Q: The target is the TATA binding protein of transcription factor TFIID, from Haloferacaceae.

Target sequence: MVFTCDLENSINLSALAIHAGLENVEYEPEQFPGLIFRPPSIDSVALVFATGKVVITGVTNESLAADTIESVITLLEGVGM

Starting minibinder: SKFEKALRKFAKKVKKIKFGSDEDLDEFAELLAEFLEEVEEVLEGGDPEEMAEAIEMAMEIYGEVQKALRKKKS

Co-folded model of the target and the binder:
């Protein structure tokens, strides 16, 4: 399943990458405009854009998508966003 | 192949984006979501590793579009 949502805030992707742990992310802004996050405890992939748009894929149900977005939101709270 | 058709549709749409604004980034994100939905249909599911591979292919398309945009500058 693929889910999209808008966090309605600009996101500092570099800060998010560091806070998420570099082993859990792929972020190469010169190569791709989004951050690719693989939450360590969830079978999912999240694509996070600096505009606040998030794309979630690789999940089997809505509950996993919700868990994945909650993981992103928690990381953002950790960096003060 | 159905996967190749999905990738070509994505590439065709992305090539029209100039990437000059936040609205363009949001458009790219929406096109990417559309592409990933088509990939999941072709795969009859798609686990995170399979979807990450599809994302890598989308990244290659983005890179090709950016390269073409830089060459069109005068």
């Amino acid at each position: 399943m693929v889910f999209t949502c808008d966090l309605e805030n600009s996101i500092n992707l570099s800060a998010l990458a560091i806070h998420a742990g570099l082993e859990n992310v792929e972020y190469e802004p010169e190569q791709f405009p989004g951050l690719i996050f693989r939450p360590p405890s969830i079978d999912s992939v999240a694509l996070v854009f600096a505009t606040g748009k998030v794309v979630i894929t690789g999940v089997t149900n809505e509950s996993l998508a919700a868990d994945t977005i909650e993981s992103v939101i928690t990381l953002l709270e950790g960096v003060g966003m | 192949s159905k996967f190749e058709k999905a990738l070509r549709k994505f590439a065709k749409k992305v090539k029209k984006i100039k990437f000059g604004s936040d609205e363009d980034l949001d458009e790219f994100a929406e096109l990417l979501a559309e592409f990933l939905e088509e990939v999941e249909e072709v795969l009859e599911g798609g686990d995170p590793e399979e979807m990450a591979e599809a994302i890598e292919m989308a990244m290659e398309i983005y890179g090709e579009v950016q390269k073409a945009l830089r060459k069109k500058k005068s």

A: Every structure and outcome here is a computed prediction, and none comes from a laboratory measurement.

Q: The first step edits the binder with F28Y, E37Q and E56G. How does it fare?

A: It ranks worse than the starting design, which remains the incumbent. On the binder's second helix, Tyr28 keeps the phenylalanine's contacts with target Phe32, Pro33 and Phe49, and Gln37 still meets target Val2. On the third helix, Gly56 removes a negative charge near target Glu26, but glycine tends to destabilize helices, which may offset that relief. Binder Glu30 also loses its salt bridge to target Lys53.

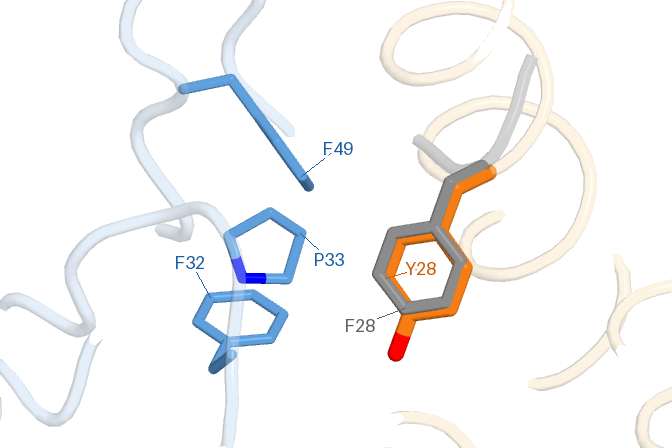
F28Y beside target Phe32, Pro33 and Phe49, with the old side chain gray, the new one orange and target residues blue. In every panel, a dashed line is a polar contact in that particular model; the discussion ignores those that don't recur across predictions.

Q: What about D47Q, P48R and Y62N?

A: Predicted binding is weaker. Loop position 47 only grazes target Gly58 either way. Arg48, early in the third helix, hydrogen bonds to the target backbone at Pro39, Ile42 and Ser44, but lies against the similarly charged target Arg38. Asn62 bonds to the backbone of target Gln31 while giving up the tyrosine's contacts with Phe32 and Pro33. The new polar contacts may not repay that lost aromatic cover.

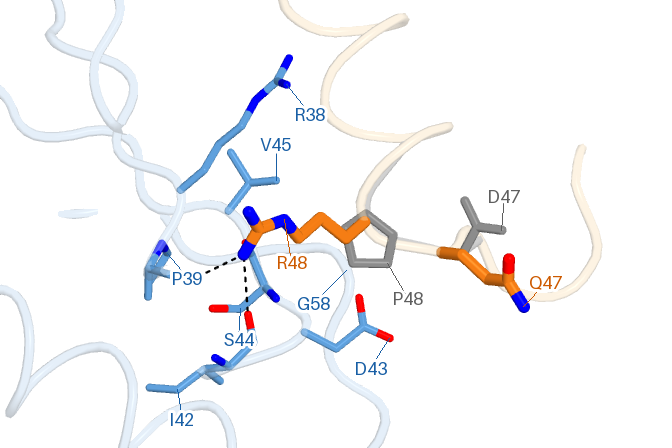
P48R and D47Q with target Arg38, Pro39, Ile42 to Val45 and Gly58.

Q: And L25F, A52P and M59I?

A: These rank worse than the incumbent. Binder Phe25 keeps the leucine's contact with target Pro33 but not Thr51, while Ile59 touches target Gln31 as well as Phe32. Pro52 loses a faint contact with target Arg38 and could distort the third helix, which would fit binder Pro48 slipping away from target Asp43 and Ser44.

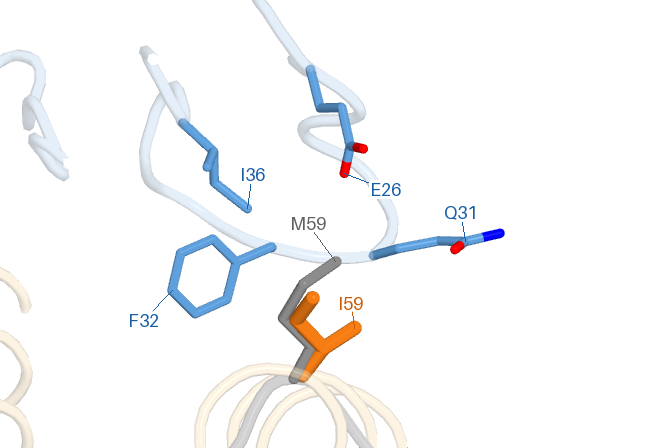
M59I near target Glu26, Gln31, Phe32 and Ile36.

Q: How do L7Q, D22N and M51S do?

A: The model predicts weaker binding. Position 7, on the first helix, has no lasting target contact, and Asn22 meets target Thr51 as the aspartate does. The clearest change is at binder position 51, where methionine rests against target Thr57 and the shorter serine hardly reaches it, probably leaving a gap.

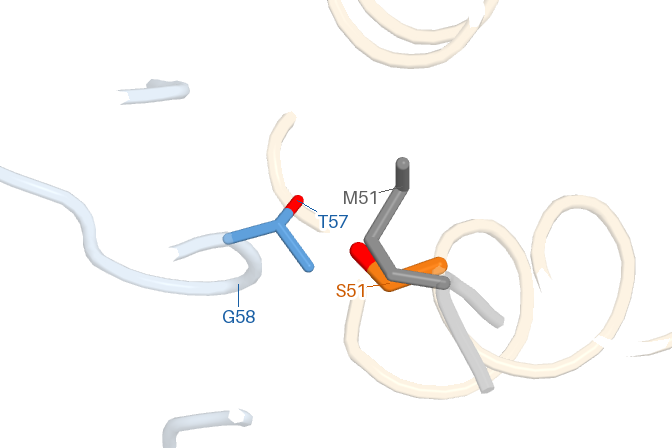
M51S beside target Thr57 and Gly58.

Q: What happens with F28S, A33W and E37L?

A: The design ranks far worse, and the prediction cannot place it reliably on the target. In the incumbent, binder Phe28 covers target Phe32, Pro33 and Phe49, Ala33 sits against Val55, and Glu37 meets Val2. Removing one ring while forcing another into an alanine's space could spoil the fit, but no dependable contacts are available to show it.

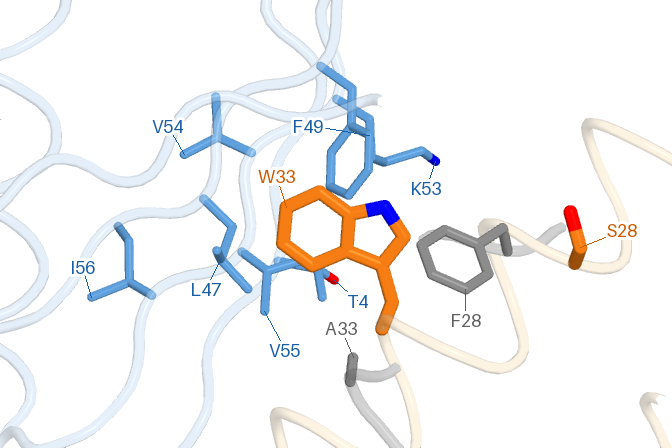
A33W and F28S laid onto the incumbent's pose, near target Thr4, Leu47, Phe49 and Lys53 to Ile56.

Q: What comes of P48Q with E56G?

A: The pair ranks worse. Binder Gln48 hydrogen bonds to target Asp43 but abandons the proline's contacts with Ser44 and Gly58. Gly56 again removes the charge near target Glu26, and neighboring binder Ile55 loses target Ile36, perhaps because the helix loosens.

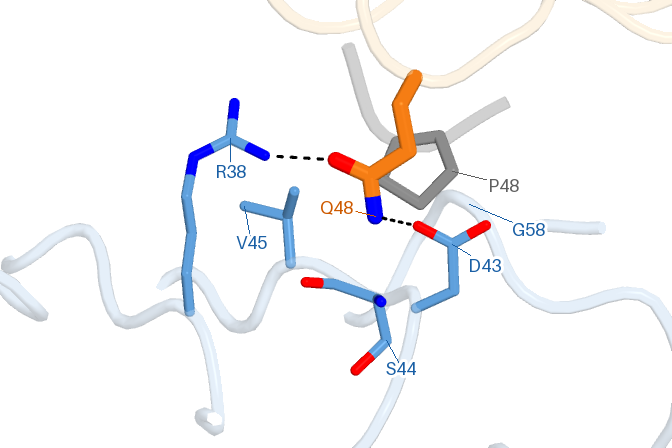
P48Q among target Arg38, Asp43, Ser44, Val45 and Gly58.

Q: Suppose the binder takes L25A, E30Q and E40Q.

A: Predicted binding is much weaker. Ala25 no longer reaches target Pro33 or Thr51, and neutral Gln30 cannot form the salt bridge to target Lys53. Gln40 keeps hydrogen bonds to target Thr57 and the Met1 backbone, but loses Val2 and Gly58. Contacts thin out along the second helix, so no single edit can be blamed.

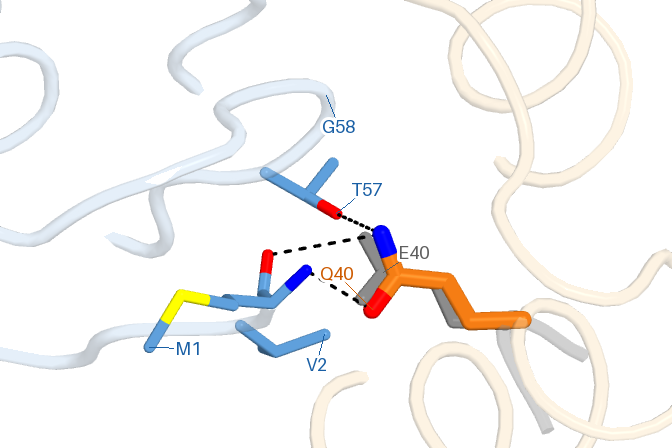
E40Q with target Met1, Val2, Thr57 and Gly58.

Q: And P48A together with M59R?

A: The ranking is about the same, so the incumbent stays. Binder Ala48 still touches target Asp43 and Ser44, though not Gly58. Arg59 keeps the methionine's contact with target Phe32 and adds a salt bridge to Glu26, while the bridge from binder Glu30 to target Lys53 disappears. Gains and losses may cancel.

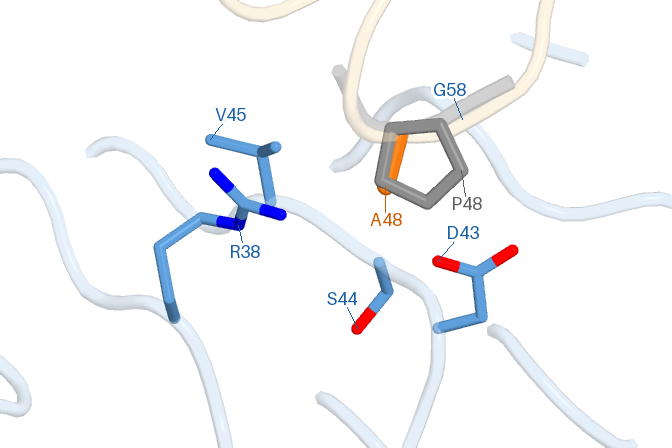
P48A with target Arg38, Asp43, Ser44, Val45 and Gly58.

Q: Where do E40L, D47S and M51Y land?

A: They rank far worse. Binder Leu40 touches target Met1, but its hydrocarbon side chain cannot replace the glutamate's hydrogen bonds. Ser47 loses a marginal contact. Tyr51 leaves target Thr57 to bond with Asp43, and binder Pro48 loses its target contacts, suggesting that the ring crowds it out.

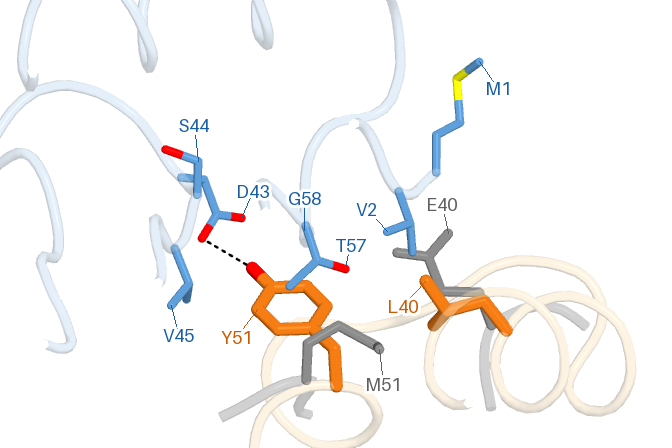
E40L and M51Y near target Met1, Val2, Asp43 to Val45, Thr57 and Gly58.

Q: What do D26L, F28W and E37S give?

A: Much weaker binding is predicted. Binder Leu26 remains against target Lys53 but loses the aspartate's hydrogen bond to Thr51, and binder Asp22 leaves that threonine too. The larger Trp28 meets target Phe32 and Phe49 but misses Pro33, while Ser37 only brushes target Val2. Losing the polar anchor on Thr51 plausibly contributes.

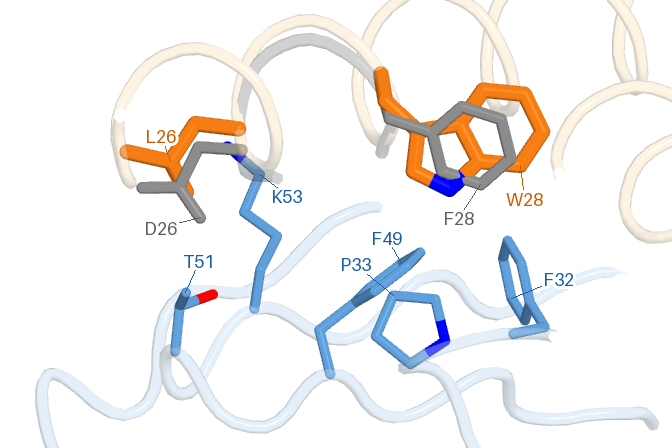
F28W and D26L beside target Phe32, Pro33, Phe49, Thr51 and Lys53.

Q: How about E37R and E40D?

A: This step ranks better and becomes the incumbent. Binder Arg37 still lies against target Val2. The shorter Asp40 keeps the hydrogen bond to the target's Met1 backbone but drops Val2, Thr57 and Gly58, so the contacts do not explain the gain. Unlike glutamine or leucine, aspartate preserves a negative charge, which may suit the start of the target chain.

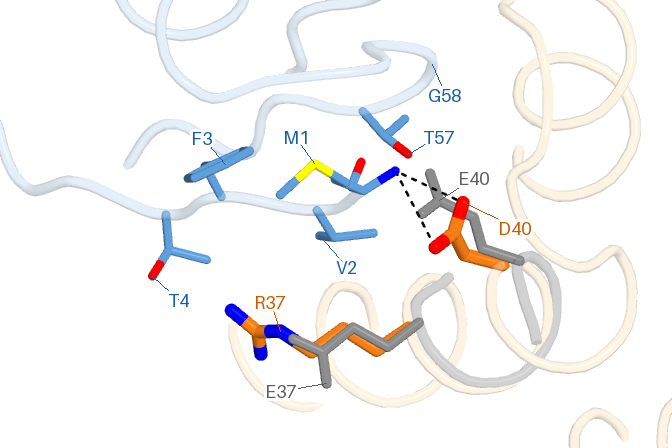
E40D and E37R with target Met1 to Thr4, Thr57 and Gly58.

Q: On that incumbent, what do D26N, A29V and G63R do?

A: Predicted binding is stronger, and all three are carried forward. Binder Asn26 preserves the hydrogen bond to target Thr51 without needing a charge. Val29 adds nonpolar bulk, touching target Lys53 as well as Phe49, and Arg63 reaches target Gln31 where glycine has no steady contact. A few neighboring contacts shift or vanish. Fuller packing and a steadier third helix could both help, but the credit cannot be divided.

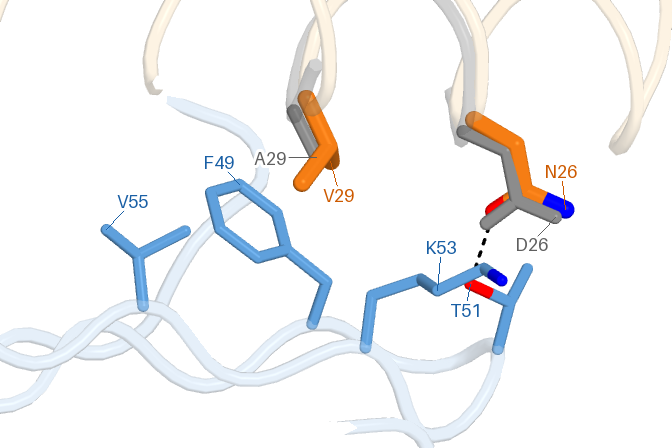
D26N and A29V beside target Phe49, Thr51, Lys53 and Val55.

Q: What is the effect of P48T and M51S?

A: The result ranks worse. Binder Thr48 adds a hydrogen bond to target Asp43, and Ser51 forms bonds to target Thr57 and the Gly58 backbone. However, the methionine's bulk is gone, as is a salt bridge that the incumbent's Glu49 makes with target Arg38. Polar groups pay to shed water, so their new bonds may yield little.

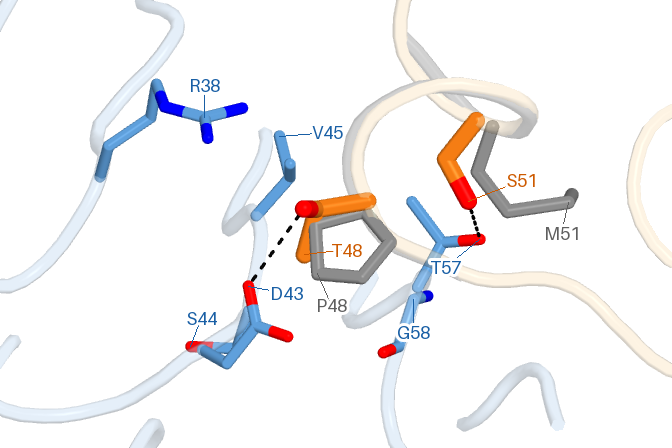
P48T and M51S among target Arg38, Asp43 to Val45, Thr57 and Gly58.

Q: And E38D, E49D and S74Q?

A: The design ranks better and takes over as incumbent. Binder positions 38 and 74 have no lasting target contact before or after. Asp49 keeps the salt bridge to target Arg38 with a shorter side chain, which may cost less to hold still. That is speculative, since the contacts show no gain and binder Phe28 even loses target Pro33.

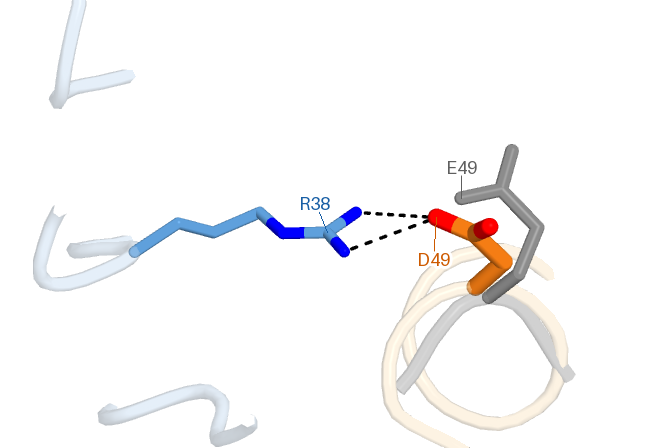
E49D next to target Arg38.

Q: What follows from N26W, Y62W and R63E?

A: Predicted binding becomes much weaker. Binder Trp26 touches target Asp6 and Lys53 but loses the Thr51 hydrogen bond, and binder Asp22 again leaves Thr51. Trp62 still covers target Phe32 and Pro33 and bonds to the Gln31 backbone. Glu63 scarcely reaches target Gln31 and brings negative charge toward an acidic loop, another possible cost.

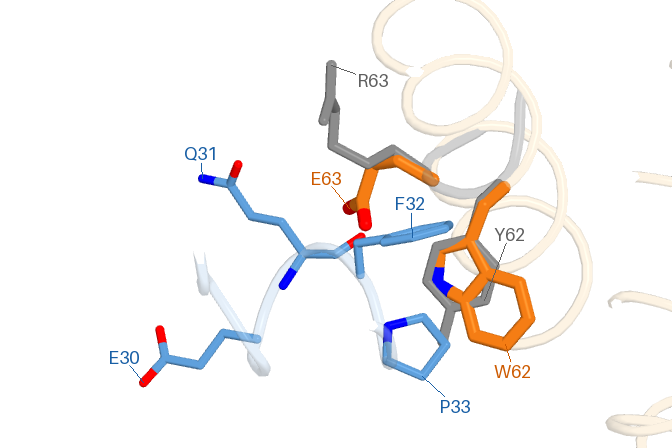
Y62W and R63E beside target Glu30, Gln31, Phe32 and Pro33.

Q: How do N26Q, P48L and M59F compare with the incumbent?

A: They rank far worse. Binder Gln26, only one carbon longer than asparagine, stays near target Thr51 but loses the hydrogen bond. Leu48 adds contact with target Val45, yet binder Asp49 loses its bridge to target Arg38. Phe59 meets target Phe32 and Ile36 just as methionine does. The extra bulk seems not to compensate for the lost polar pairings.

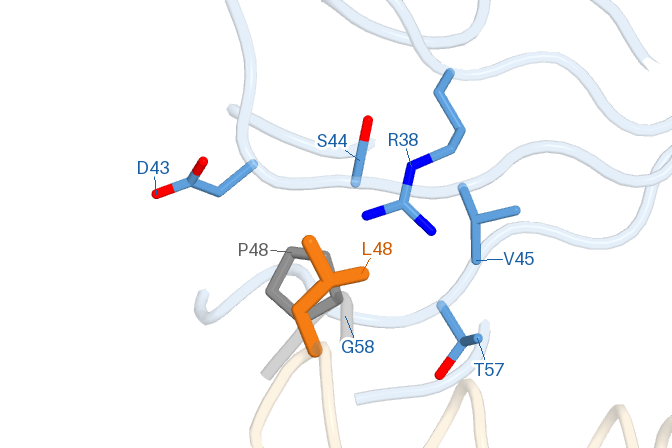
P48L with target Arg38, Asp43 to Val45, Thr57 and Gly58.

Q: Which design is best overall?

A: The incumbent carrying D26N, A29V, E37R, E38D, E40D, E49D, G63R and S74Q. It ranks far better than the start, and its interface is predicted with confidence.

Final sequence: SKFEKALRKFAKKVKKIKFGSDEDLNEFVELLAEFLRDVDEVLEGGDPDEMAEAIEMAMEIYREVQKALRKKKQ

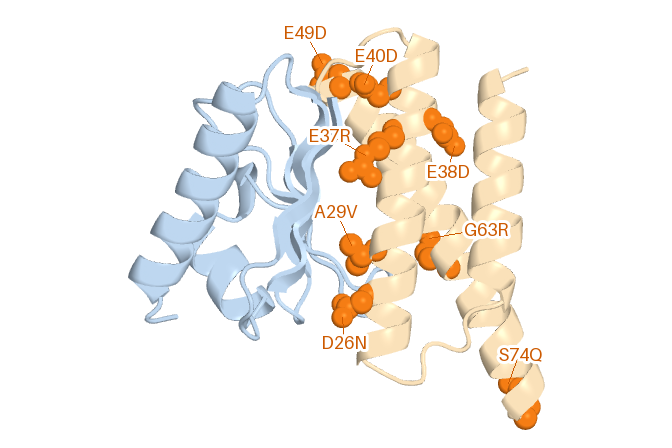
The final complex, with the target pale blue, the binder pale orange and side chains that differ from the start as orange spheres.

Q: What does this target want from a binder?

A: The predictions favor a hydrophobic center supplied by the second and third helices, though grouped edits make each position's preference an inference. Binder Val29, Leu32, Ile55 and Met59 cover the target's strand residues Ile36, Val45, Leu47 and Phe49. Leu25, Phe28 and Tyr62 meet the target's Phe32 and Pro33 loop, and Met51 fills the space by target Thr57. Position 48 appears to suit something compact, such as proline or possibly alanine.

Around that center, they favor precisely sized polar groups: asparagine or aspartate at 26 to bond with target Thr51, and acidic side chains at 40 for target Met1 and at 49 for target Arg38. Arginines at 37 and 63 also belong to better-ranked designs.

The predictions argue against added bulk at 26, 28 or 48, serine or tyrosine at 51, a neutral residue at 40, and glycine or proline in the middle of the third helix. They also caution against trading hydrophobic cover for extra hydrogen bonds.